# A nanobody against 5-carboxymethyl-2-hydroxymuconate Delta-isomerase

A proline sits in the loop just past one of the target's helices, offering a small nonpolar ring with no backbone NH to satisfy. The target is 5-carboxymethyl-2-hydroxymuconate Delta-isomerase from Pseudomonadota, and the binder is a 121-residue nanobody. All structures and outcomes here are computed predictions, plausible but untested by experiment.

Target sequence: MPHLTLEFSDNILEKENLSVLFQQCHELLAQTLPTQISGCKSRALEYKNFYIGDGGTMNAFVHADLKVLPGRPEDLLINAGENIMEILKSHFTESRSKLQLQITLEISALEKTYFKFAG

Starting nanobody: QVQLVESGGGLVQAGGSLRLSCTASGYDGPVDLLAWYRQAPGKERELVAAIAVGGATYYADSVKGRFTISRDNTKNTVSLQMDSLKPEDTAVYYCNALIIIDEDDGLEDFWGQGTQVTVSS

Predicted complex (target, then binder):
């Protein structure tokens, strides 16, 4: 059931290996939270039209949004988030060196009214 | 019905050690997350340590390096080895189990009744 959305500005360099990034995140979530790796779903959105801070051409962003069902302890979510942030930092190494990159992560609860079909 | 039974609490002098144990019964298969919480008088219950079925561990900053959590998946037993105990560790310690109860990753949590740990100066 975890849903991970990655959003980034089009000037990010490490776009070709996102499946590797998502695999690492899914493995981490299964190790750190009560969840099943088969329920983890990740996707990415690339923004061609963006404006960051003062509009400097070297400005870039990566924002991750992780949604999980309620019931996981907050301290475990904080720990998972810290580890996901390290995965993000490691993945975007070239963008971090060549751009003014900001990486952010938000973890929030999915609504208790949540429907799933697997057929 | 899932039931949690704690043992191992007691009175100990500062610098001493205690080992807490908890067995989760009434569930076939390994419990997804086993944890220890504690609550001191007048304070909110806090997570002390947790261990996932796969072996990954979490520790609160206040106990890192002093406490060790471990589990036996065959018996669904979780243990907390508490070394270098401080008066600030005085609390009721509760065993907690989180179980995935359906294919939609629904969670149910279960709690023990608690065991007192008292650390005298």
């Amino acid at each position: 059931m975890p849903h991970l959305t990655l959003e980034f500005s089009d000037n990010i360099l490490e776009k070709e290996n996102l499946s590797v990034l998502f695999q690492q995140c899914h493995e981490l979530l299964a190790q750190t939270l009560p969840t099943q790796i088969s329920g983890c779903k990740s996707r990415a959105l690339e923004y061609k039209n963006f404006y960051i801070g003062d509009g400097g051409t070297m400005n870039a962003f990566v924002h991750a949004d992780l949604k999980v069902l309620p019931g996981r302890p907050e301290d475990l979510l904080i720990n998972a988030g810290e580890n996901i942030m390290e995965i993000l930092k490691s993945h975007f190494t070239e963008s971090r060196s060549k751009l003014q990159l900001q990486i952010t992560l938000e973890i929030s609860a999915l609504e208790k009214t949540y429907f799933k079909f697997a057929g | 019905q899932v039931q949690l039974v704690e043992s191992g609490g007691g009175l100990v002098q500062a610098g001493g050690s205690l080992r807490l144990s908890c067995t989760a019964s009434g569930y076939d298969g390994p419990v997804d997350l086993l944890a220890w919480y504690r609550q001191a008088p007048g304070k909110e219950r806090e997570l002390v340590a947790a261990i996932a079925v796969g072996g990954a561990t979490y520790y609160a900053d206040s106990v890192k390096g002093r406490f060790t959590i471990s589990r036996d998946n065959t018996k669904n037993t979780v243990s907390l080895q508490m070394d270098s105990l401080k008066p600030e560790d005085t609390a009721v310690y509760y065993c907690n189990a989180l179980i995935i109860i359906d294919e939609d990753d629904g969670l149910e949590d279960f709690w023990g009744q608690g065991t007192q740990v008292t650390v005298s100066s």

Numbering runs sequentially along each chain, without an antibody scheme. The proline is target Pro34, and in the starting model binder Leu33 (CDR1) and Ile100 (CDR3) rest against it. CDR2 meets the target's helical residues Gln31, Asp75 and Leu76, while the rest of CDR3 reaches Met1, Thr35, Gln36, Gly71 to Pro73, and Lys116. Each step mutates the parent, the best design so far.

## Step 1: L98P + E103S

If L98P + E103S is made, the nanobody is predicted to bind far worse. In the parent's CDR3, Leu98 lies against target Pro73 and the backbone of Glu103 hydrogen-bonds to target Lys116. The mutant has no reliable docked position. Proline may distort the base of the loop, though its effect cannot be separated from the serine's. The parent stays.

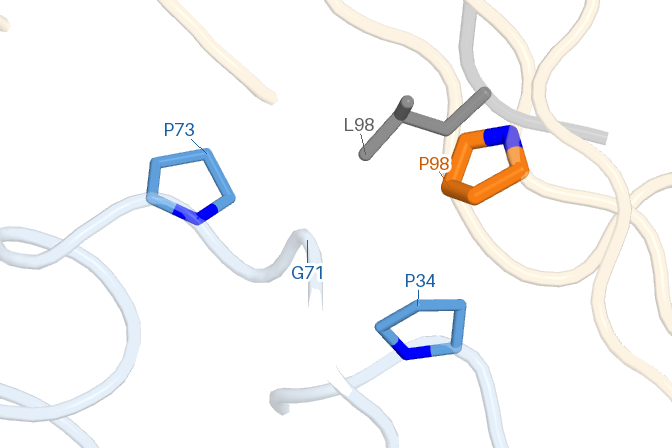
L98P near target Pro34, Gly71 and Pro73, with the old side chain gray, the new one orange and target residues blue. Throughout, dashed lines are the polar contacts of just the one model drawn; only those that persist from model to model count as bonds in the text.

## Step 2: Y58L + I100S

The predicted binding outcome for Y58L + I100S, relative to the parent, is a loss. Binder Tyr58, in CDR2, covers target Asp75 and Leu76, while Ile100 covers target Pro34 and Thr35. Both side chains shrink, plausibly leaving less surface buried, but the modelled complex is too uncertain to show new contacts.

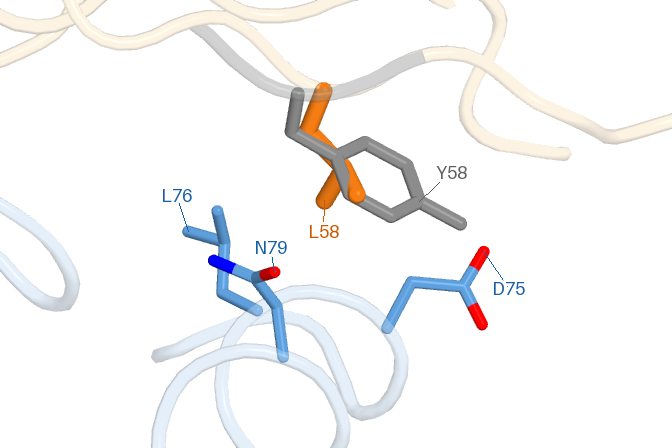
Y58L beside target Asp75, Leu76 and Asn79.

## Step 3: D32E + Y58F

Here D32E + Y58F is examined, and predicted binding is diminished. Binder Asp32, in CDR1, only grazes target Pro34, and glutamate lengthens it. Phenylalanine keeps the ring of Tyr58 but drops its hydroxyl. Both changes are conservative, yet the mutant cannot be placed with confidence, and the parent's contacts do not explain why.

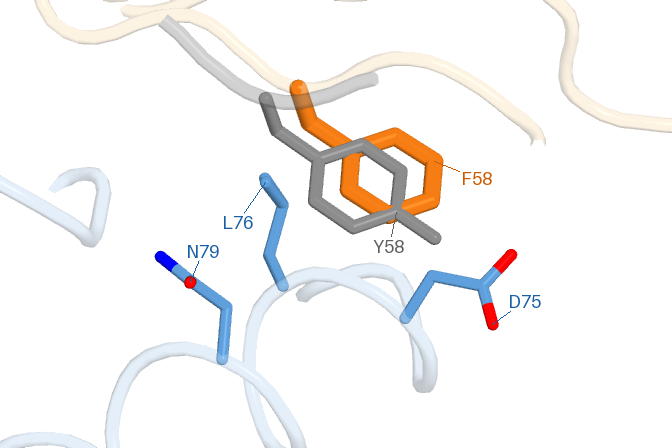
Y58F beside target Asp75, Leu76 and Asn79.

## Step 4: Y58H + I100G

With Y58H + I100G, the nanobody is expected to bind worse. Histidine offers target Asp75 and Leu76 a smaller, more polar ring, and glycine removes the side chain that covers target Pro34 and Thr35. No dependable binding geometry emerges, and either mutation could be responsible.

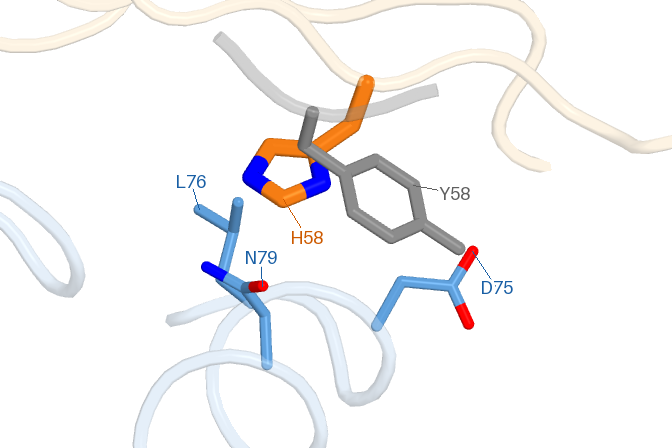
Y58H beside target Asp75, Leu76 and Asn79.

## Step 5: Y58N + I100Y

For Y58N + I100Y, the computed outcome is a large loss, again without a trustworthy complex. Asparagine gives up the ring over target Leu76, and tyrosine may be too bulky for the spot Ile100 fills by target Pro34. Smaller and larger replacements of Ile100 have now both fared poorly, though always alongside a change at Tyr58.

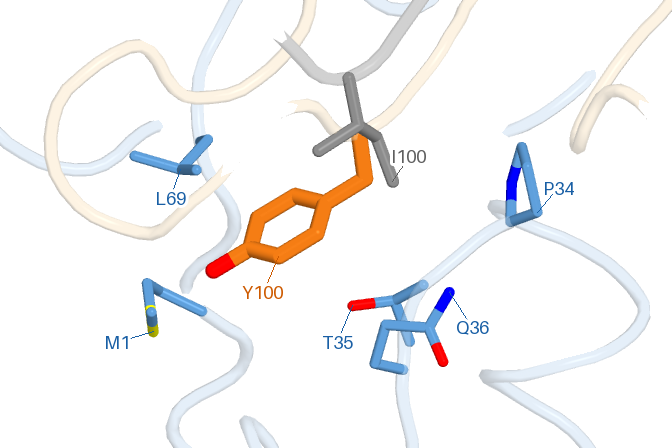
I100Y among target Met1, Pro34, Thr35, Gln36 and Leu69.

## Step 6: A52I + L107R

A52I + L107R diminishes predicted binding. Binder Ala52, in CDR2, hardly reaches target Gln31, while Leu107, in CDR3, lies along target Gly71 and Arg72. An arginine there would bring like charges together. That is a possible cause, but the mutant's placement is too uncertain to confirm it.

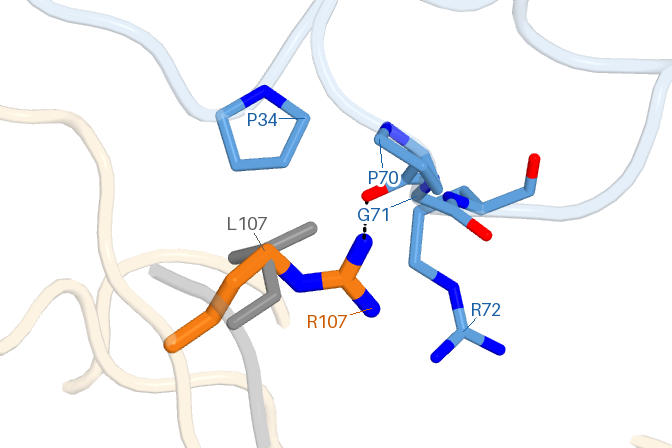
L107R near target Pro34, Pro70, Gly71 and Arg72.

## Step 7: L33N + L107M

If L33N + L107M is made, the model expects far weaker binding and finds no convincing docked arrangement. Binder Leu33 spans target Pro34 and Leu76, a nonpolar setting that probably suits asparagine poorly. Methionine keeps position 107 hydrophobic but presents a different shape to target Gly71 and Arg72.

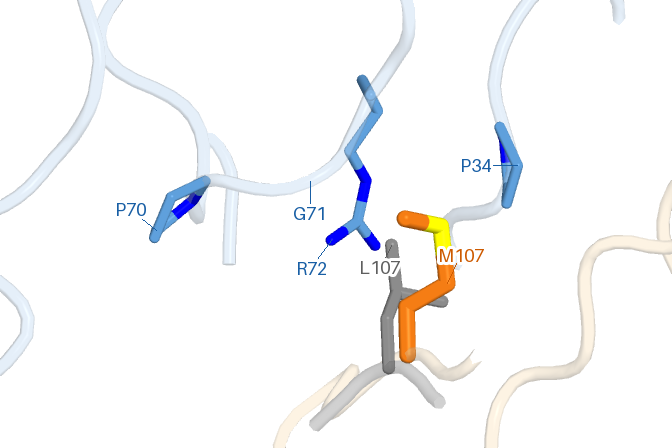
L107M near target Pro34, Pro70, Gly71 and Arg72.

## Step 8: D32N + L33G

The predicted outcome for D32N + L33G is a large loss, with the complex unresolved. Asparagine neutralizes binder Asp32 at the fringe of target Pro34, and glycine removes the leucine between target Pro34 and Leu76. Lost nonpolar contact is a reasonable inference. The starting design is still the parent.

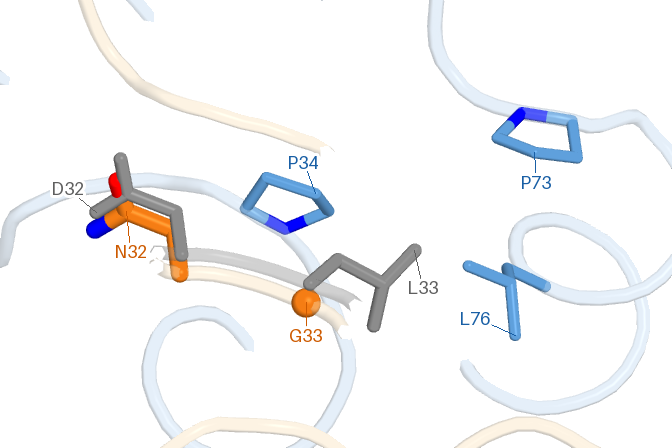
L33G and D32N near target Pro34, Pro73 and Leu76.

## Step 9: A52H + A56S

Here A52H + A56S is examined, and predicted binding is greatly enhanced. Where Ala52 only brushed target Gln31, His52 presses against it and hydrogen-bonds to the backbone of target Ala30, Gln31 and Leu33. Ser56 trades alanine's packing on Gln31 for a hydrogen bond to its backbone. A helix end exposes carbonyls, which likely welcome these donors.

Binder framework residue Leu47 also gains contact with target Leu76, while binder Leu33 leaves target Pro34 and binder Asp105 stops packing against target Met1. Both mutations are carried forward.

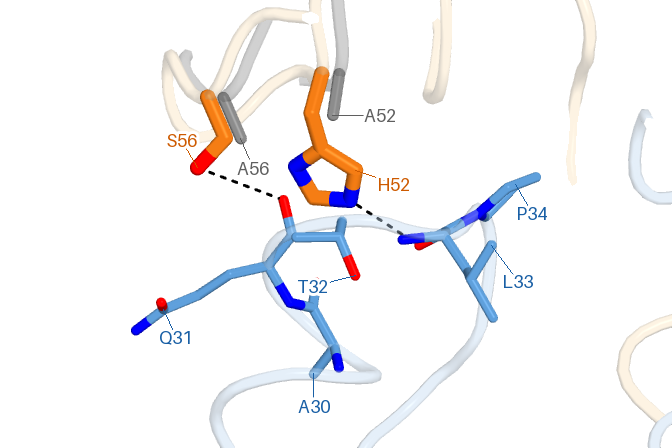
A52H and A56S beside target Ala30, Gln31, Thr32, Leu33 and Pro34.

## Step 10: E103D + D105V

With E103D + D105V, the nanobody is predicted to bind about equally well. Binder Asp103 keeps the backbone bond to target Lys116 and adds a salt bridge to it, while Asp104 loses its own and engages target Thr35. Val105 abandons aspartate's polar links to target Met1, Thr35, Gln36 and Arg72, resting instead on target Tyr114 and Lys116. The acidic loop appears to rearrange, with gains offsetting losses. The parent stays.

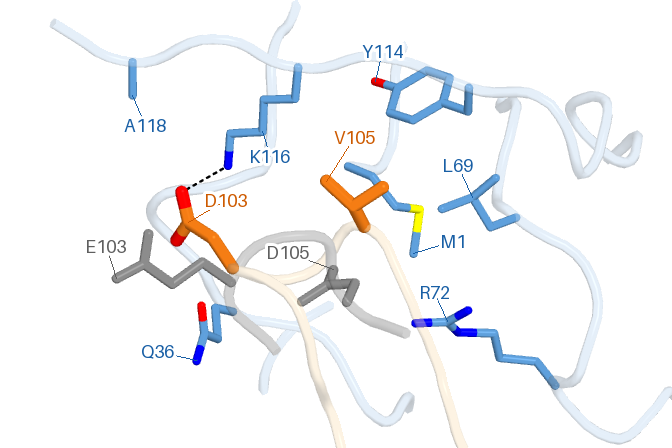
D105V and E103D among target Met1, Gln36, Arg72, Tyr114 and Lys116.

## Step 11: L33I + H52R

Against the parent, L33I + H52R is a large predicted loss. Binder Ile33 touches target Pro34 rather than Leu76. Arg52 still bonds to the backbone of target Ala30 and Leu33, and leans on the latter, but loses Gln31. In CDR3, Glu103 loses its bond to target Lys116 and Asp105 its salt bridge with target Arg72, suggesting a shift that spreads across the interface.

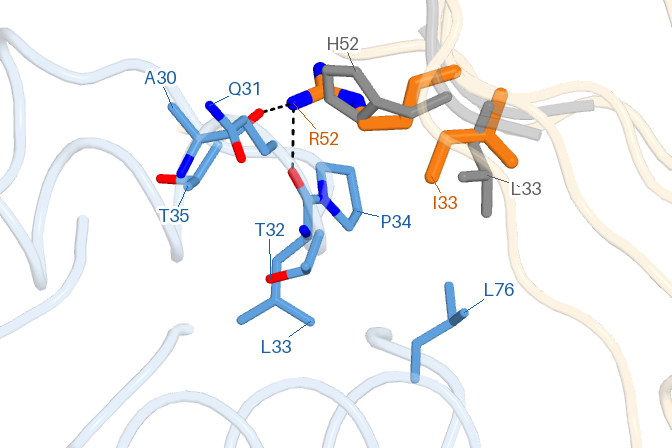
H52R and L33I near target Ala30, Gln31, Leu33, Pro34 and Leu76.

## Step 12: S56V + D109E

S56V + D109E enhances predicted binding. Binder Val56 replaces serine's hydrogen bond to target Gln31 with nonpolar contact, so that bond appears dispensable. Position 109, in CDR3, has no consistent target partner as either acid. Valine is the more visible explanation, though it is not tested alone. This design becomes the parent.

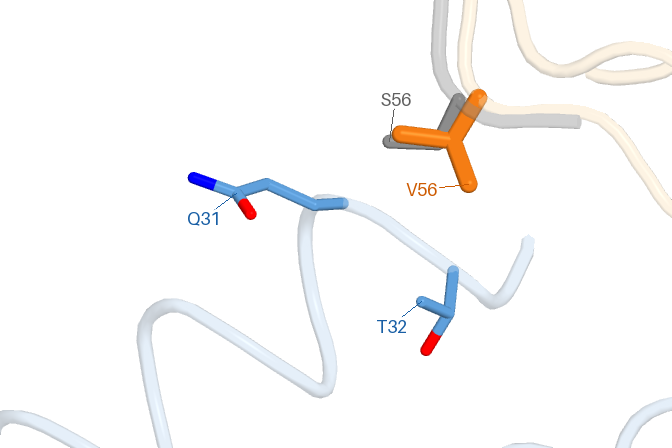
S56V beside target Gln31 and Thr32.

## Step 13: L98T + D104M

If L98T + D104M is made, binding is expected to weaken. Binder Thr98 touches target Pro34 instead of Pro73. Met104 lies against target Met1, Lys116 and Phe117 and bonds to Lys116 through its backbone, but cannot keep aspartate's salt bridge. Binder His52 and Asp105 also lose hydrogen bonds to target Gln31 and Gln36, respectively. The added packing apparently does not repay these losses.

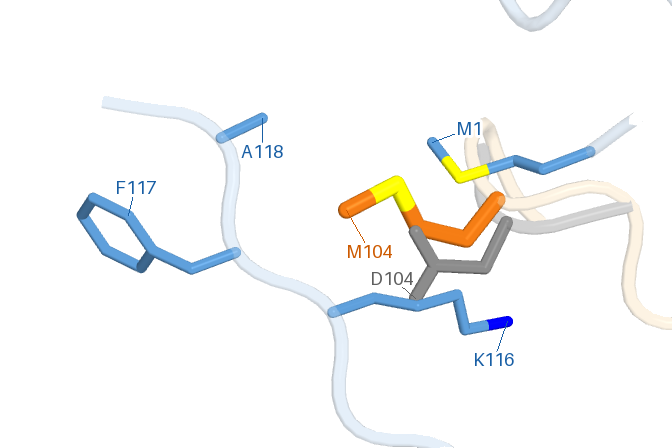
D104M among target Met1, Lys116, Phe117 and Ala118.

## Step 14: G29F + H52M

The computed binding outcome for G29F + H52M is a gain. Binder Met52 gives up histidine's hydrogen bonds and stretches along target Gln31, Thr32, Leu33 and Pro34. A close fit from a flexible, nonpolar side chain may serve here in place of polar bonding. Position 29, in CDR1, stays clear of the target before and after, although phenylalanine could help indirectly. Both mutations enter the parent.

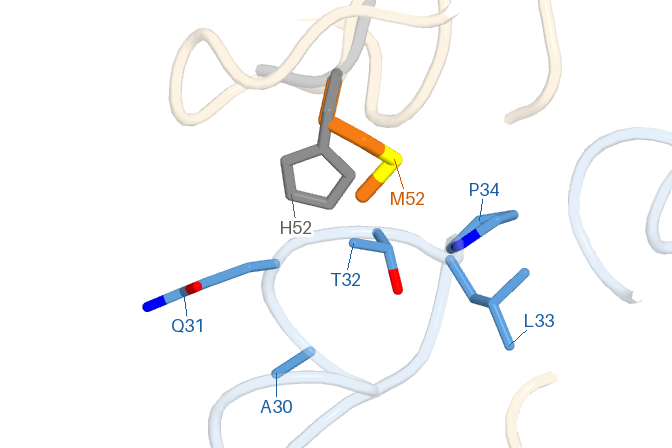
H52M along target Ala30, Gln31, Thr32, Leu33 and Pro34.

## Step 15: A50Y + D102L

Here A50Y + D102L is examined, and predicted binding is greatly diminished. In CDR2, Ala50 only skims target Leu76, whereas Tyr50 covers it and hydrogen-bonds to target Asn79 and the Thr32 backbone. In CDR3, Leu102 rests on target Gln36 but loses the backbone bond Asp102 made to it. Despite other new contacts, binder Tyr58 comes off target Asp75 and Leu76, and Ile100 off Gln36. The added ring may displace an established one.

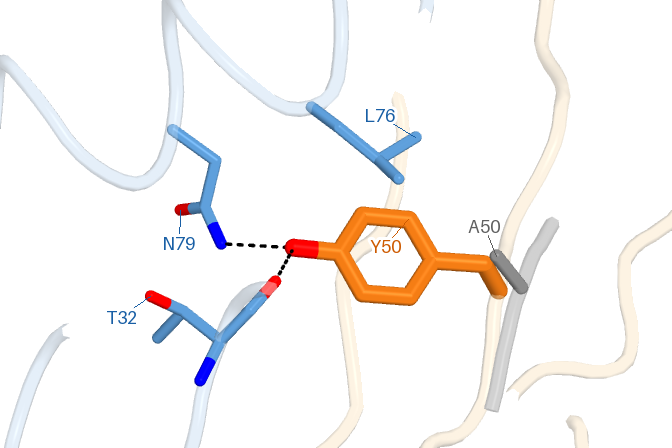
A50Y near target Thr32, Leu76 and Asn79.

## Step 16: D104S + D105Q

With D104S + D105Q, the nanobody is predicted to bind worse. Binder Ser104 loses the salt bridge to target Lys116. Gln105 merely brushes target Leu69, giving up aspartate's hydrogen bonds to target Met1, Thr35, Gln36 and Arg72, and binder Asp102 loses its bond to Gln36. Unlike in step 10, the loop gains no replacement salt bridge, which may explain the difference.

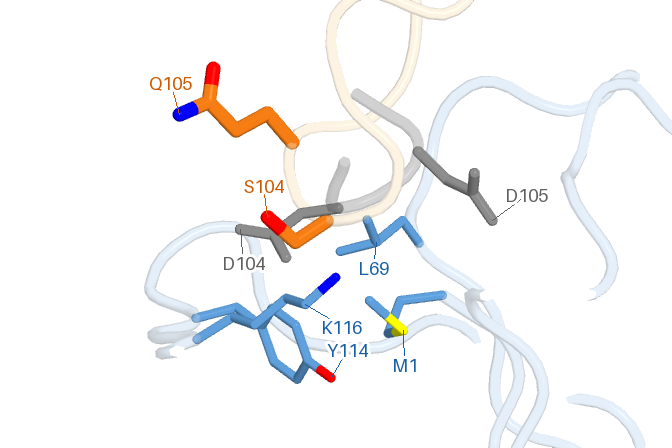
D105Q and D104S near target Met1, Leu69, Tyr114 and Lys116, with the old binder laid onto the new pose.

## Step 17: M52G + L107I

For M52G + L107I, the predicted outcome is a large loss. Binder Gly52 retains none of methionine's contact with target Gln31 through Pro34. Ile107 keeps target Gly71 and Arg72 but, unlike leucine, misses Pro34. Both mutations uncover the proline, a plausible shared cause. The parent stays.

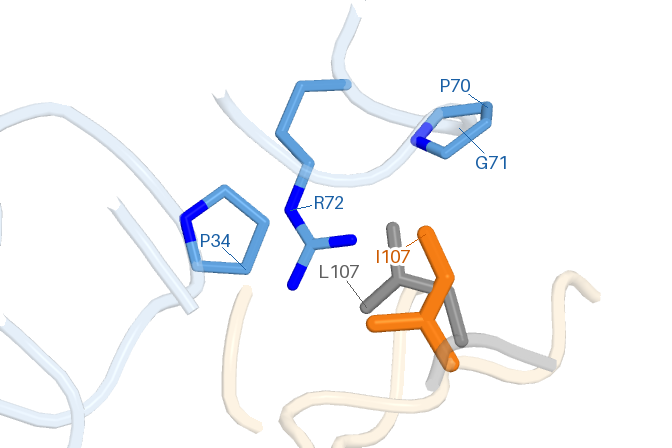
L107I near target Pro34, Pro70, Gly71 and Arg72.

## The resulting design

The best design comes from step 14 and differs from the start by G29F + A52M + A56V + D109E. It is predicted to bind far better than the starting nanobody, and its interface is modelled with confidence.

Final nanobody: QVQLVESGGGLVQAGGSLRLSCTASGYDFPVDLLAWYRQAPGKERELVAAIMVGGVTYYADSVKGRFTISRDNTKNTVSLQMDSLKPEDTAVYYCNALIIIDEDDGLEEFWGQGTQVTVSS

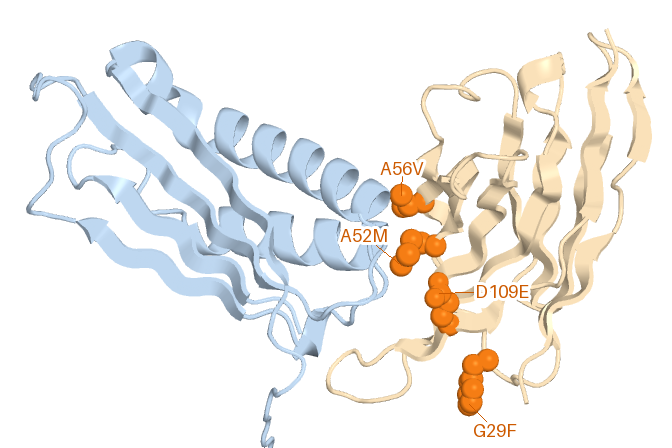
The whole final complex, with the target pale blue, the binder pale orange and side chains that differ from the start as orange spheres.

## What this target wants

The predictions favor close coverage of target Gln31 through Pro34. Every predicted gain includes a mutation at binder position 52 or 56. Methionine at 52 and valine at 56 appear in the best design, with histidine and serine a workable polar alternative. Size alone is no guide at 52, since designs with isoleucine, arginine or glycine fare worse.

Around that patch, the models favor keeping the binder's hydrophobic contacts: Leu33, Leu47 and Tyr58 on target Leu76, Leu98 on Pro73, and Ile100 and Leu107 on Pro34. Every tested replacement among these belongs to a poorer design, even conservative ones, although paired mutations leave individual blame uncertain.

Toward target Met1, Thr35, Gln36, Arg72 and Lys116, the predictions favor an acidic CDR3 segment at positions 102 to 105, with a carboxylate for Lys116 and hydrogen-bond partners for the neighboring loops. Its charges can be rearranged somewhat. The changes to avoid, on this evidence, are neutralizing both 104 and 105, thinning the cover over target Pro34, and adding bulk at binder position 50 that may push Tyr58 off its helix.